# Designing a nanobody against a bacterial DUF7661 domain-containing protein

Target, the DUF7661 domain-containing protein: MQKNLKFNAFGRIMLVERVQERWIVFWAGNEGKKRLAEDIILPSDLHEDEIAKFLTDILHEEATPERDEVVRI

Starting nanobody, numbered sequentially along the chain, as is the target: QVQLQESGGGLVQPGGSLRLSCAASGSIAGVSALGWYRQAPGKQREPVAISRRGRPDIYAEPVKGRFTISRDNAQNKVYLQMNSLKPEDTAVYYCWLWERSSGRGSWGQGTQVTVSS

Co-folded model of the target and the binder:
Amino acid sequence: MQKNLKFNAFGRIMLVERVQERWIVFWAGNEGKKRLAEDIILPSDLHEDEIAKFLTDILHEEATPERDEVVRI
Amino acid sequence: QVQLQESGGGLVQPGGSLRLSCAASGSIAGVSALGWYRQAPGKQREPVAISRRGRPDIYAEPVKGRFTISRDNAQNKVYLQMNSLKPEDTAVYYCWLWERSSGRGSWGQGTQVTVSS
């Protein structure tokens, strides 16, 4: 069963899918479109509840006072 | 976009050490997240060590205690010291950084590390 997760990454929307034992990251676009985020690779053994923290850790420079972490939505 | 070039790979016996270097074409002093990934044959690229400005470094569990990431902001270089190498460390190692101004990550070309008797 394919799992589709959604995150707010400092105002940008990410979609994360579990496919064949991998986490595949996309940037959400208009009208349900998505683009592969080839520059973001998650550990394959990361638990789904750890994804937001990992993304926060590697994208932290995107933080603002209003958005200081990646949030699952 | 910053250009990255890895060096220092090679063939080494189990238990040996290597030091990888990554030369950046621009300043890394302001880069908050940068580090090393690796891709073993038939596997996807995985994070190995990530340096964060003002925060603890992140290491993959299989390399904790054996690998150390460091940076030299004056020379715009990132290093990975690899000790107690094992055959399972065999992979192409890639330098990576997140560039805030572009909102994108950048990859190097990779350097091969082979651990074999």

All structures and binding changes here are computer predictions, not laboratory measurements.

## The CDR loops and target D39, D57 and I58

What do the nanobody mutations G30S/I58L do? The modelled interaction is about unchanged, so the starting design remains the current lead. CDR1 position 30 only grazes target E61 either way. In CDR2, binder I58 rests against target D57, while leucine merely brushes it, suggesting that this contact matters little.

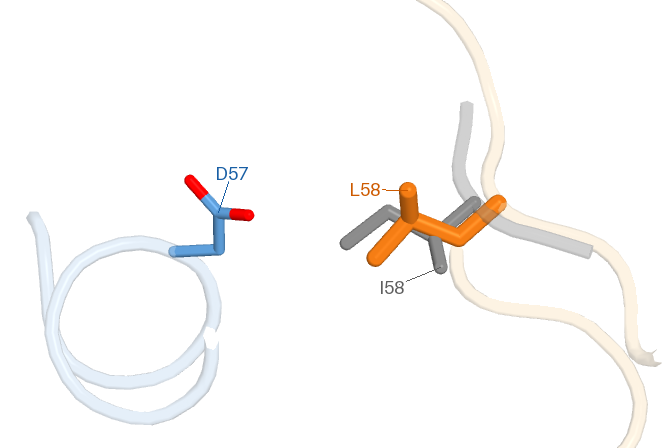
I58L beside target D57, with the old side chain gray, the new one orange and the target blue. Throughout, dashed lines are the polar contacts of just the one model drawn; a bond that most other predictions lack is treated as absent in the text.

How does R53N/I58E/R104H/G105Y fare? The modelled interaction gets far weaker, with no reliable pose. In the current lead, binder R53 forms a salt bridge with target E61, and the backbone of CDR3 G105 hydrogen-bonds to target D39. Losing positive charge, adding an acid near target D57 or crowding that backbone bond could each be responsible.

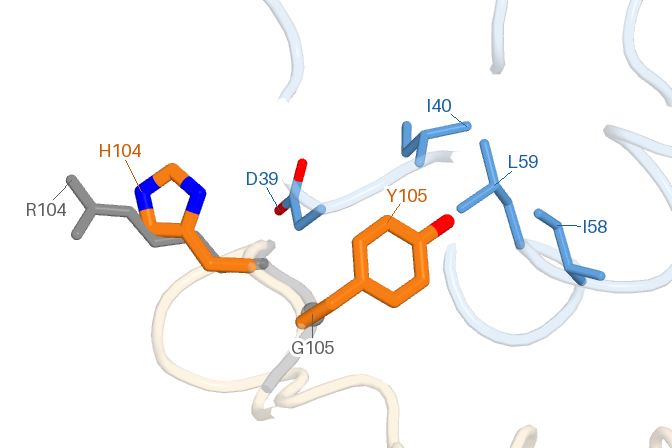
G105Y/R104H laid onto the earlier pose, near target D39, I40, I58 and L59.

What about R52K/G105K? Predicted binding falls sharply, and the candidate cannot be placed confidently. CDR2 R52 normally lies against target D57 and forms a salt bridge with it. Lysine keeps the charge, so its different geometry or the loss of binder G105 may be the problem.

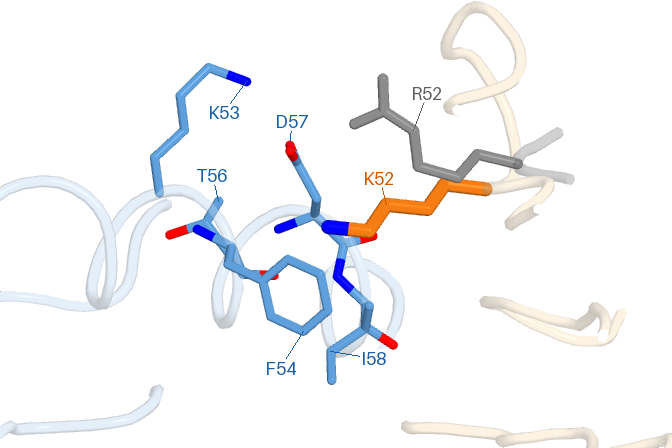
R52K laid onto the earlier pose, near target K53, F54 and D57.

Does A33L/I58L change anything? The modelled interaction weakens, and the pose is uncertain. CDR1 A33 sits against target I58. Since I58L was tolerated earlier, the likelier cause is that leucine is too large for position 33.

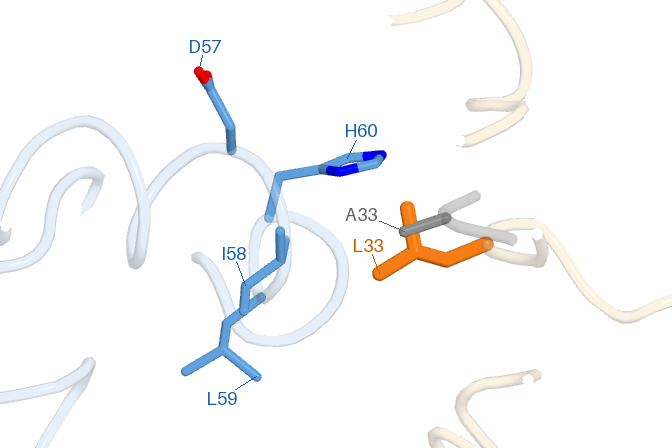
A33L beside target D57, I58, L59 and H60.

What follows from W96F/G105S in CDR3? A far weaker modelled interaction, without a dependable pose. Binder W96 touches target I58 and hydrogen-bonds to the backbone of target D39. Phenylalanine lacks tryptophan's NH donor, and even serine may crowd position 105, but the two effects cannot be separated.

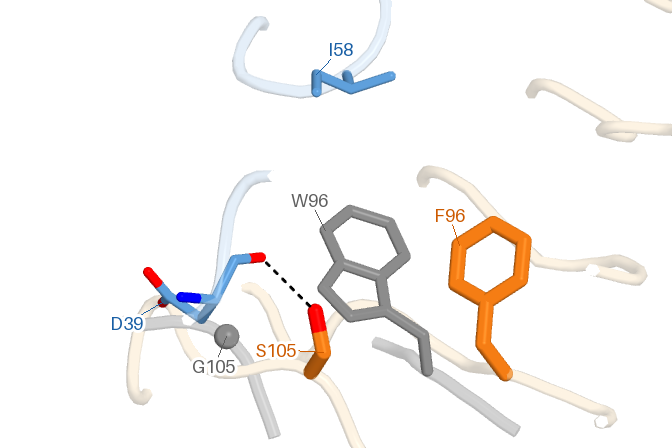
G105S/W96F beside target D39 and I58.

And A33L/I58L/S102R? Predicted binding is weaker than the current lead's, again with an uncertain pose. CDR3 S102 had no lasting target contact, and arginine there does not rescue the paired leucines.

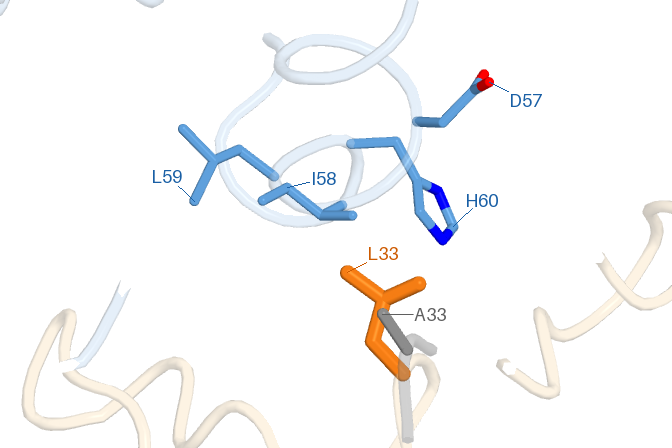
A33L with target D57, I58, L59 and H60.

## Around target F54, E61 and W27

What happens with S32H/I58F? The modelled interaction gets stronger, and this candidate becomes the current lead. CDR1 S32 touched only target E61; histidine also lies against target H60, and its backbone hydrogen-bonds to target E61. Binder F58 trades target D57 for target P43 and F54, nonpolar partners well suited to an aromatic ring. Either mutation may supply the gain, which comes despite losing binder R53's salt bridge.

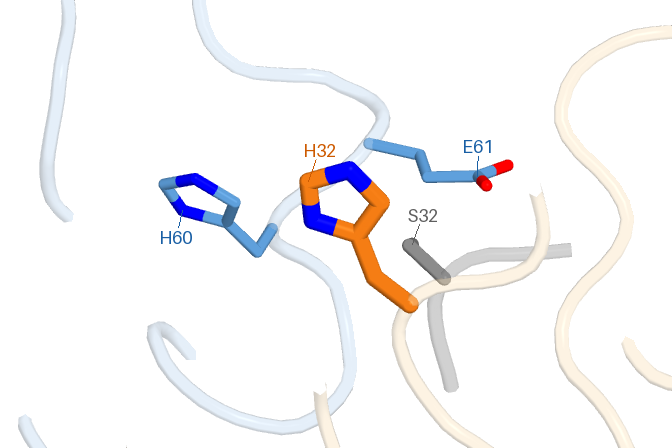
S32H beside target H60 and E61.

How does R52P/R104E/G105L compare? Its modelled interaction is much weaker, and no trustworthy pose emerges. Proline cannot keep the salt bridge to target D57, glutamate puts like charge near target D39, and leucine adds bulk where glycine's backbone bonded to that aspartate. Any of these could hurt.

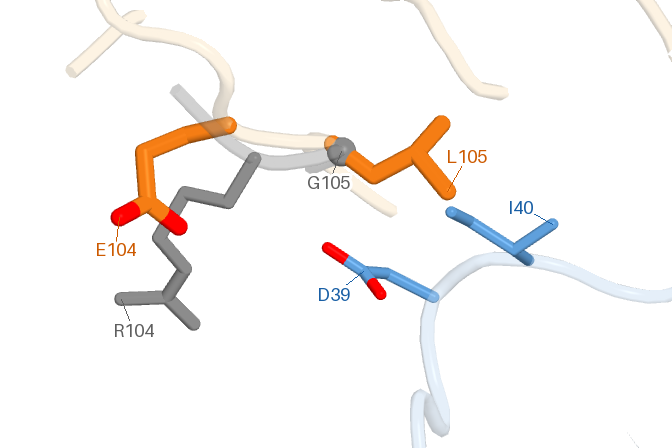
G105L/R104E laid onto the earlier pose, near target D39 and I40.

What does I50L/R100T/G103F do? It strengthens the modelled interaction and is carried forward. CDR3 G103 offered a backbone hydrogen bond to target R12; phenylalanine instead spreads across target F10, R12, W27 and E61. CDR2 L50 settles against target F54, which isoleucine only skimmed in the preceding lead. Binder T100 still touches target E61, without arginine's bond to its backbone. The new aromatic packing is a plausible explanation, though it is not isolated.

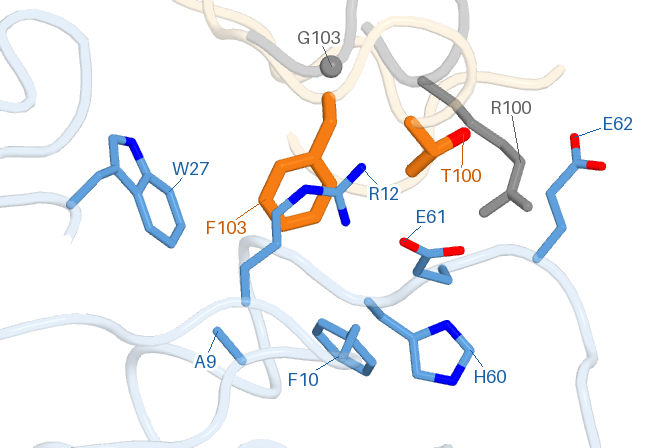
G103F/R100T among target residues including F10, R12, W27 and E61.

What is the effect of V31K/S102R? The modelled interaction grows stronger, making this the current lead. CDR1 K31 just reaches target E61, where valine had no steady contact, and position 102 still has none. Elsewhere, binder W98 and T100 gain hydrogen bonds to target E62 and E61, respectively, while binder F103 loses target F10. Positive charge may suit this acidic surface, but the mutated residues' own contacts do not explain the gain.

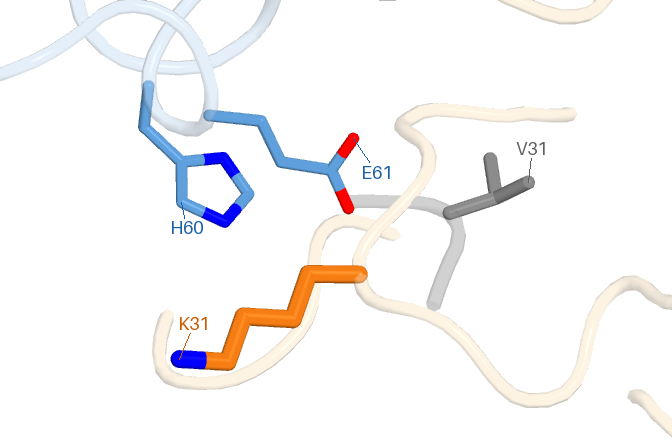
V31K near target H60 and E61.

Where does K31V/F103S lead? To a far weaker modelled interaction and a shifted pose. Binder F103 lay against target R12, W27 and E62, whereas serine only grazes target K53. Valine gives up the faint contact with target E61, but earlier leads tolerated it, so losing the ring is probably the larger cost.

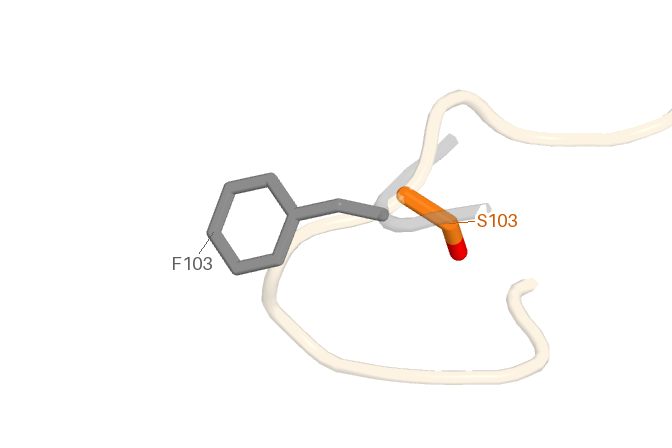
F103S, with the old binder laid onto the new pose and no target residue close enough to draw.

## The target's I58 helix and D39 loop

Does G30S/A33V make a difference? Predicted binding holds about level, and the mutations are not kept. Valine touches target I58 as alanine did, and position 30 still skims target E61. A new salt bridge from binder K31 to target E61 brings no evident benefit.

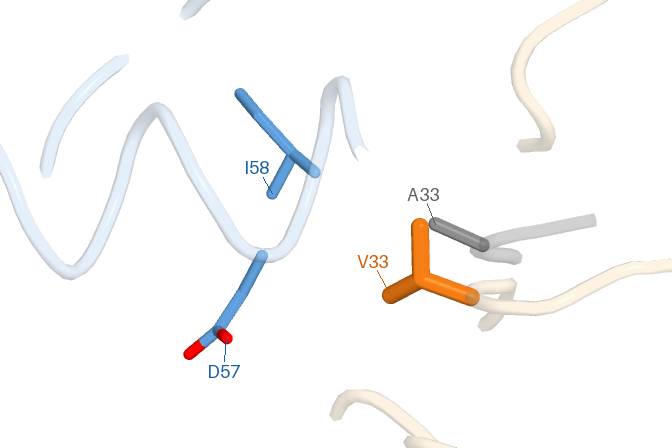
A33V beside target D57 and I58.

What about F58Y/G105Y? The modelled interaction weakens greatly, leaving the pose unresolved. F58Y adds a hydroxyl to the ring that met target P43 and F54, while G105Y adds bulk beside target D39. Every candidate replacing binder G105 has fared badly, suggesting a need for glycine's size or flexibility, although it was never mutated alone.

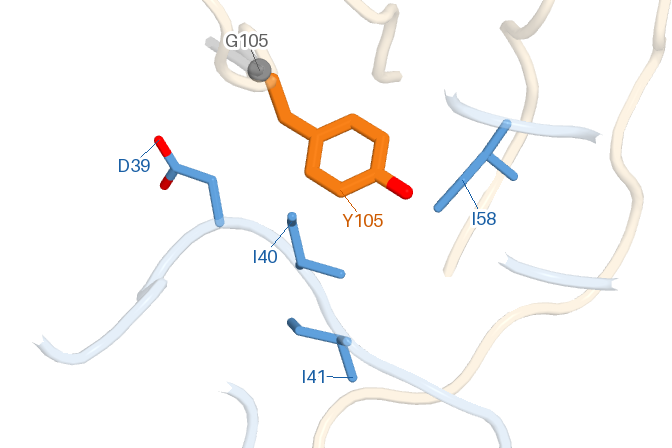
G105Y near target D39, I40, I41 and I58.

How does G30S/A33V/L34V/D57P turn out? The modelled interaction gets stronger, and the candidate takes over as the current lead. Binder V33 now touches target D57 as well as target I58, and binder H32 also reaches target D57. Binder T100 moves its hydrogen bond from target E61 to E62, and binder W107 gains one to target D39. Because G30S/A33V alone was neutral, L34V, D57P or both appear necessary. Neither position contacts the target steadily, so they may act by shaping the loops.

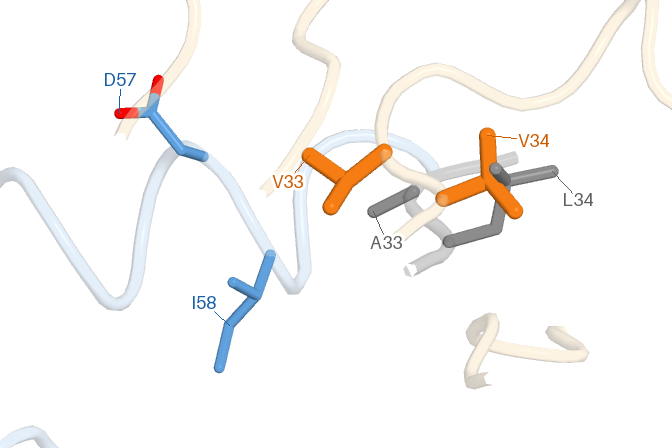
A33V/L34V with target D57 and I58.

What comes of H32K/T100N? Predicted binding drops steeply. Lysine keeps the backbone bond to target E61 and lies against that residue, but loses histidine's packing with target D57 and H60. Asparagine touches target E61 without threonine's hydrogen bond to target E62. Added positive charge apparently cannot make up for the lost fit.

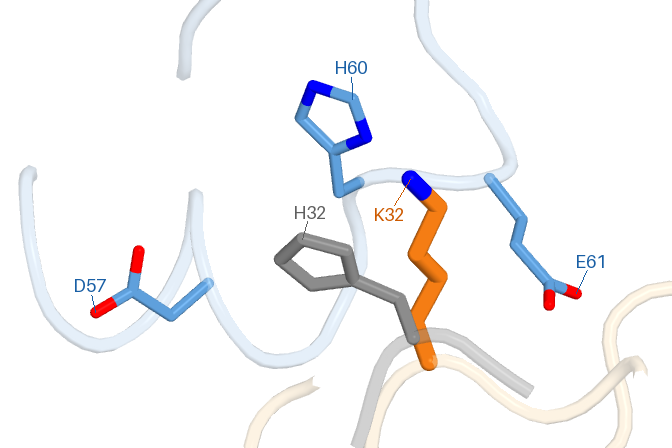
H32K beside target D57, H60 and E61.

And S30N/L50Q? The modelled interaction becomes far weaker. Position 30 still grazes target E61 and glutamine still meets target F54, but binder T100 loses its bond to target E62. A polar amide is probably a poorer partner than leucine for that aromatic ring, though S30N may contribute.

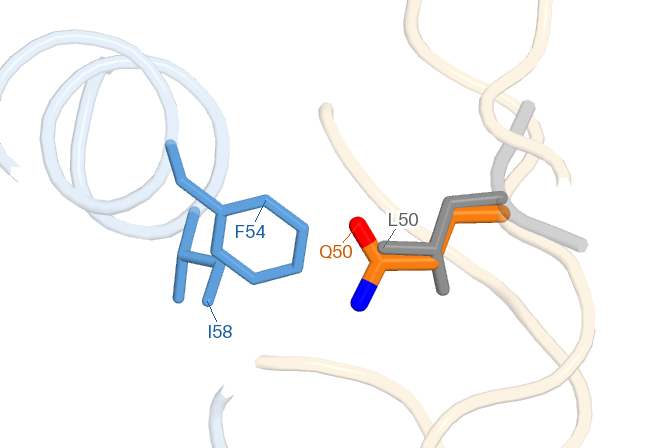
L50Q beside target F54 and I58.

## The whole interface

The best design is the lead established by G30S/A33V/L34V/D57P, which also carries S32H/I58F, I50L/R100T/G103F and V31K/S102R. Its modelled interaction is far stronger than the starting design's, and its interface is predicted with confidence.

Its sequence: QVQLQESGGGLVQPGGSLRLSCAASGSIASKHVVGWYRQAPGKQREPVALSRRGRPPFYAEPVKGRFTISRDNAQNKVYLQMNSLKPEDTAVYYCWLWETSRFRGSWGQGTQVTVSS

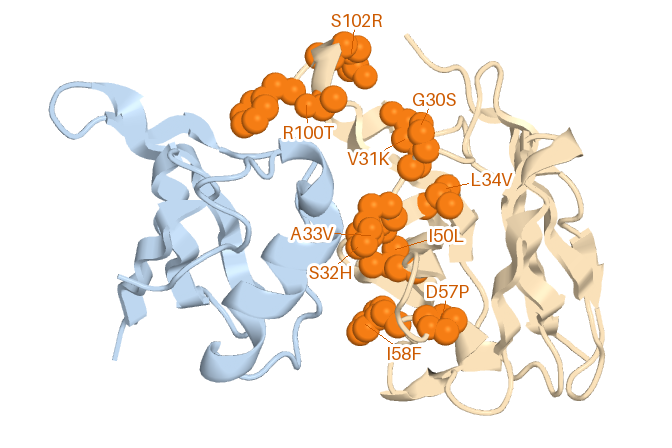
The final complex, with the target pale blue, the binder pale orange and side chains that differ from the start as orange spheres.

The predictions favor nonpolar and aromatic packing: binder L50 and F58 on target F54, binder F103 against target R12 and W27, and a compact alanine or valine at binder position 33 against target I58. Framework residues Y37, R45, P47 and W107 cover the target's I41–P43 loop.

They also favor well-placed partners for the target's acids. Binder R52 and R55 form salt bridges with target D57, while binder H32 fits beside target D57 and H60. Binder W98 and T100 hydrogen-bond to target E62, and binder W96, R104, G105 and W107 engage target D39.

Since mutations came in groups, the cautions are inferences. The predictions argue most consistently against replacing binder G105. They also discourage leucine at binder position 33, polar replacements at 50 or 103, and changes that sacrifice the contacts of binder H32, R52, W96 or T100.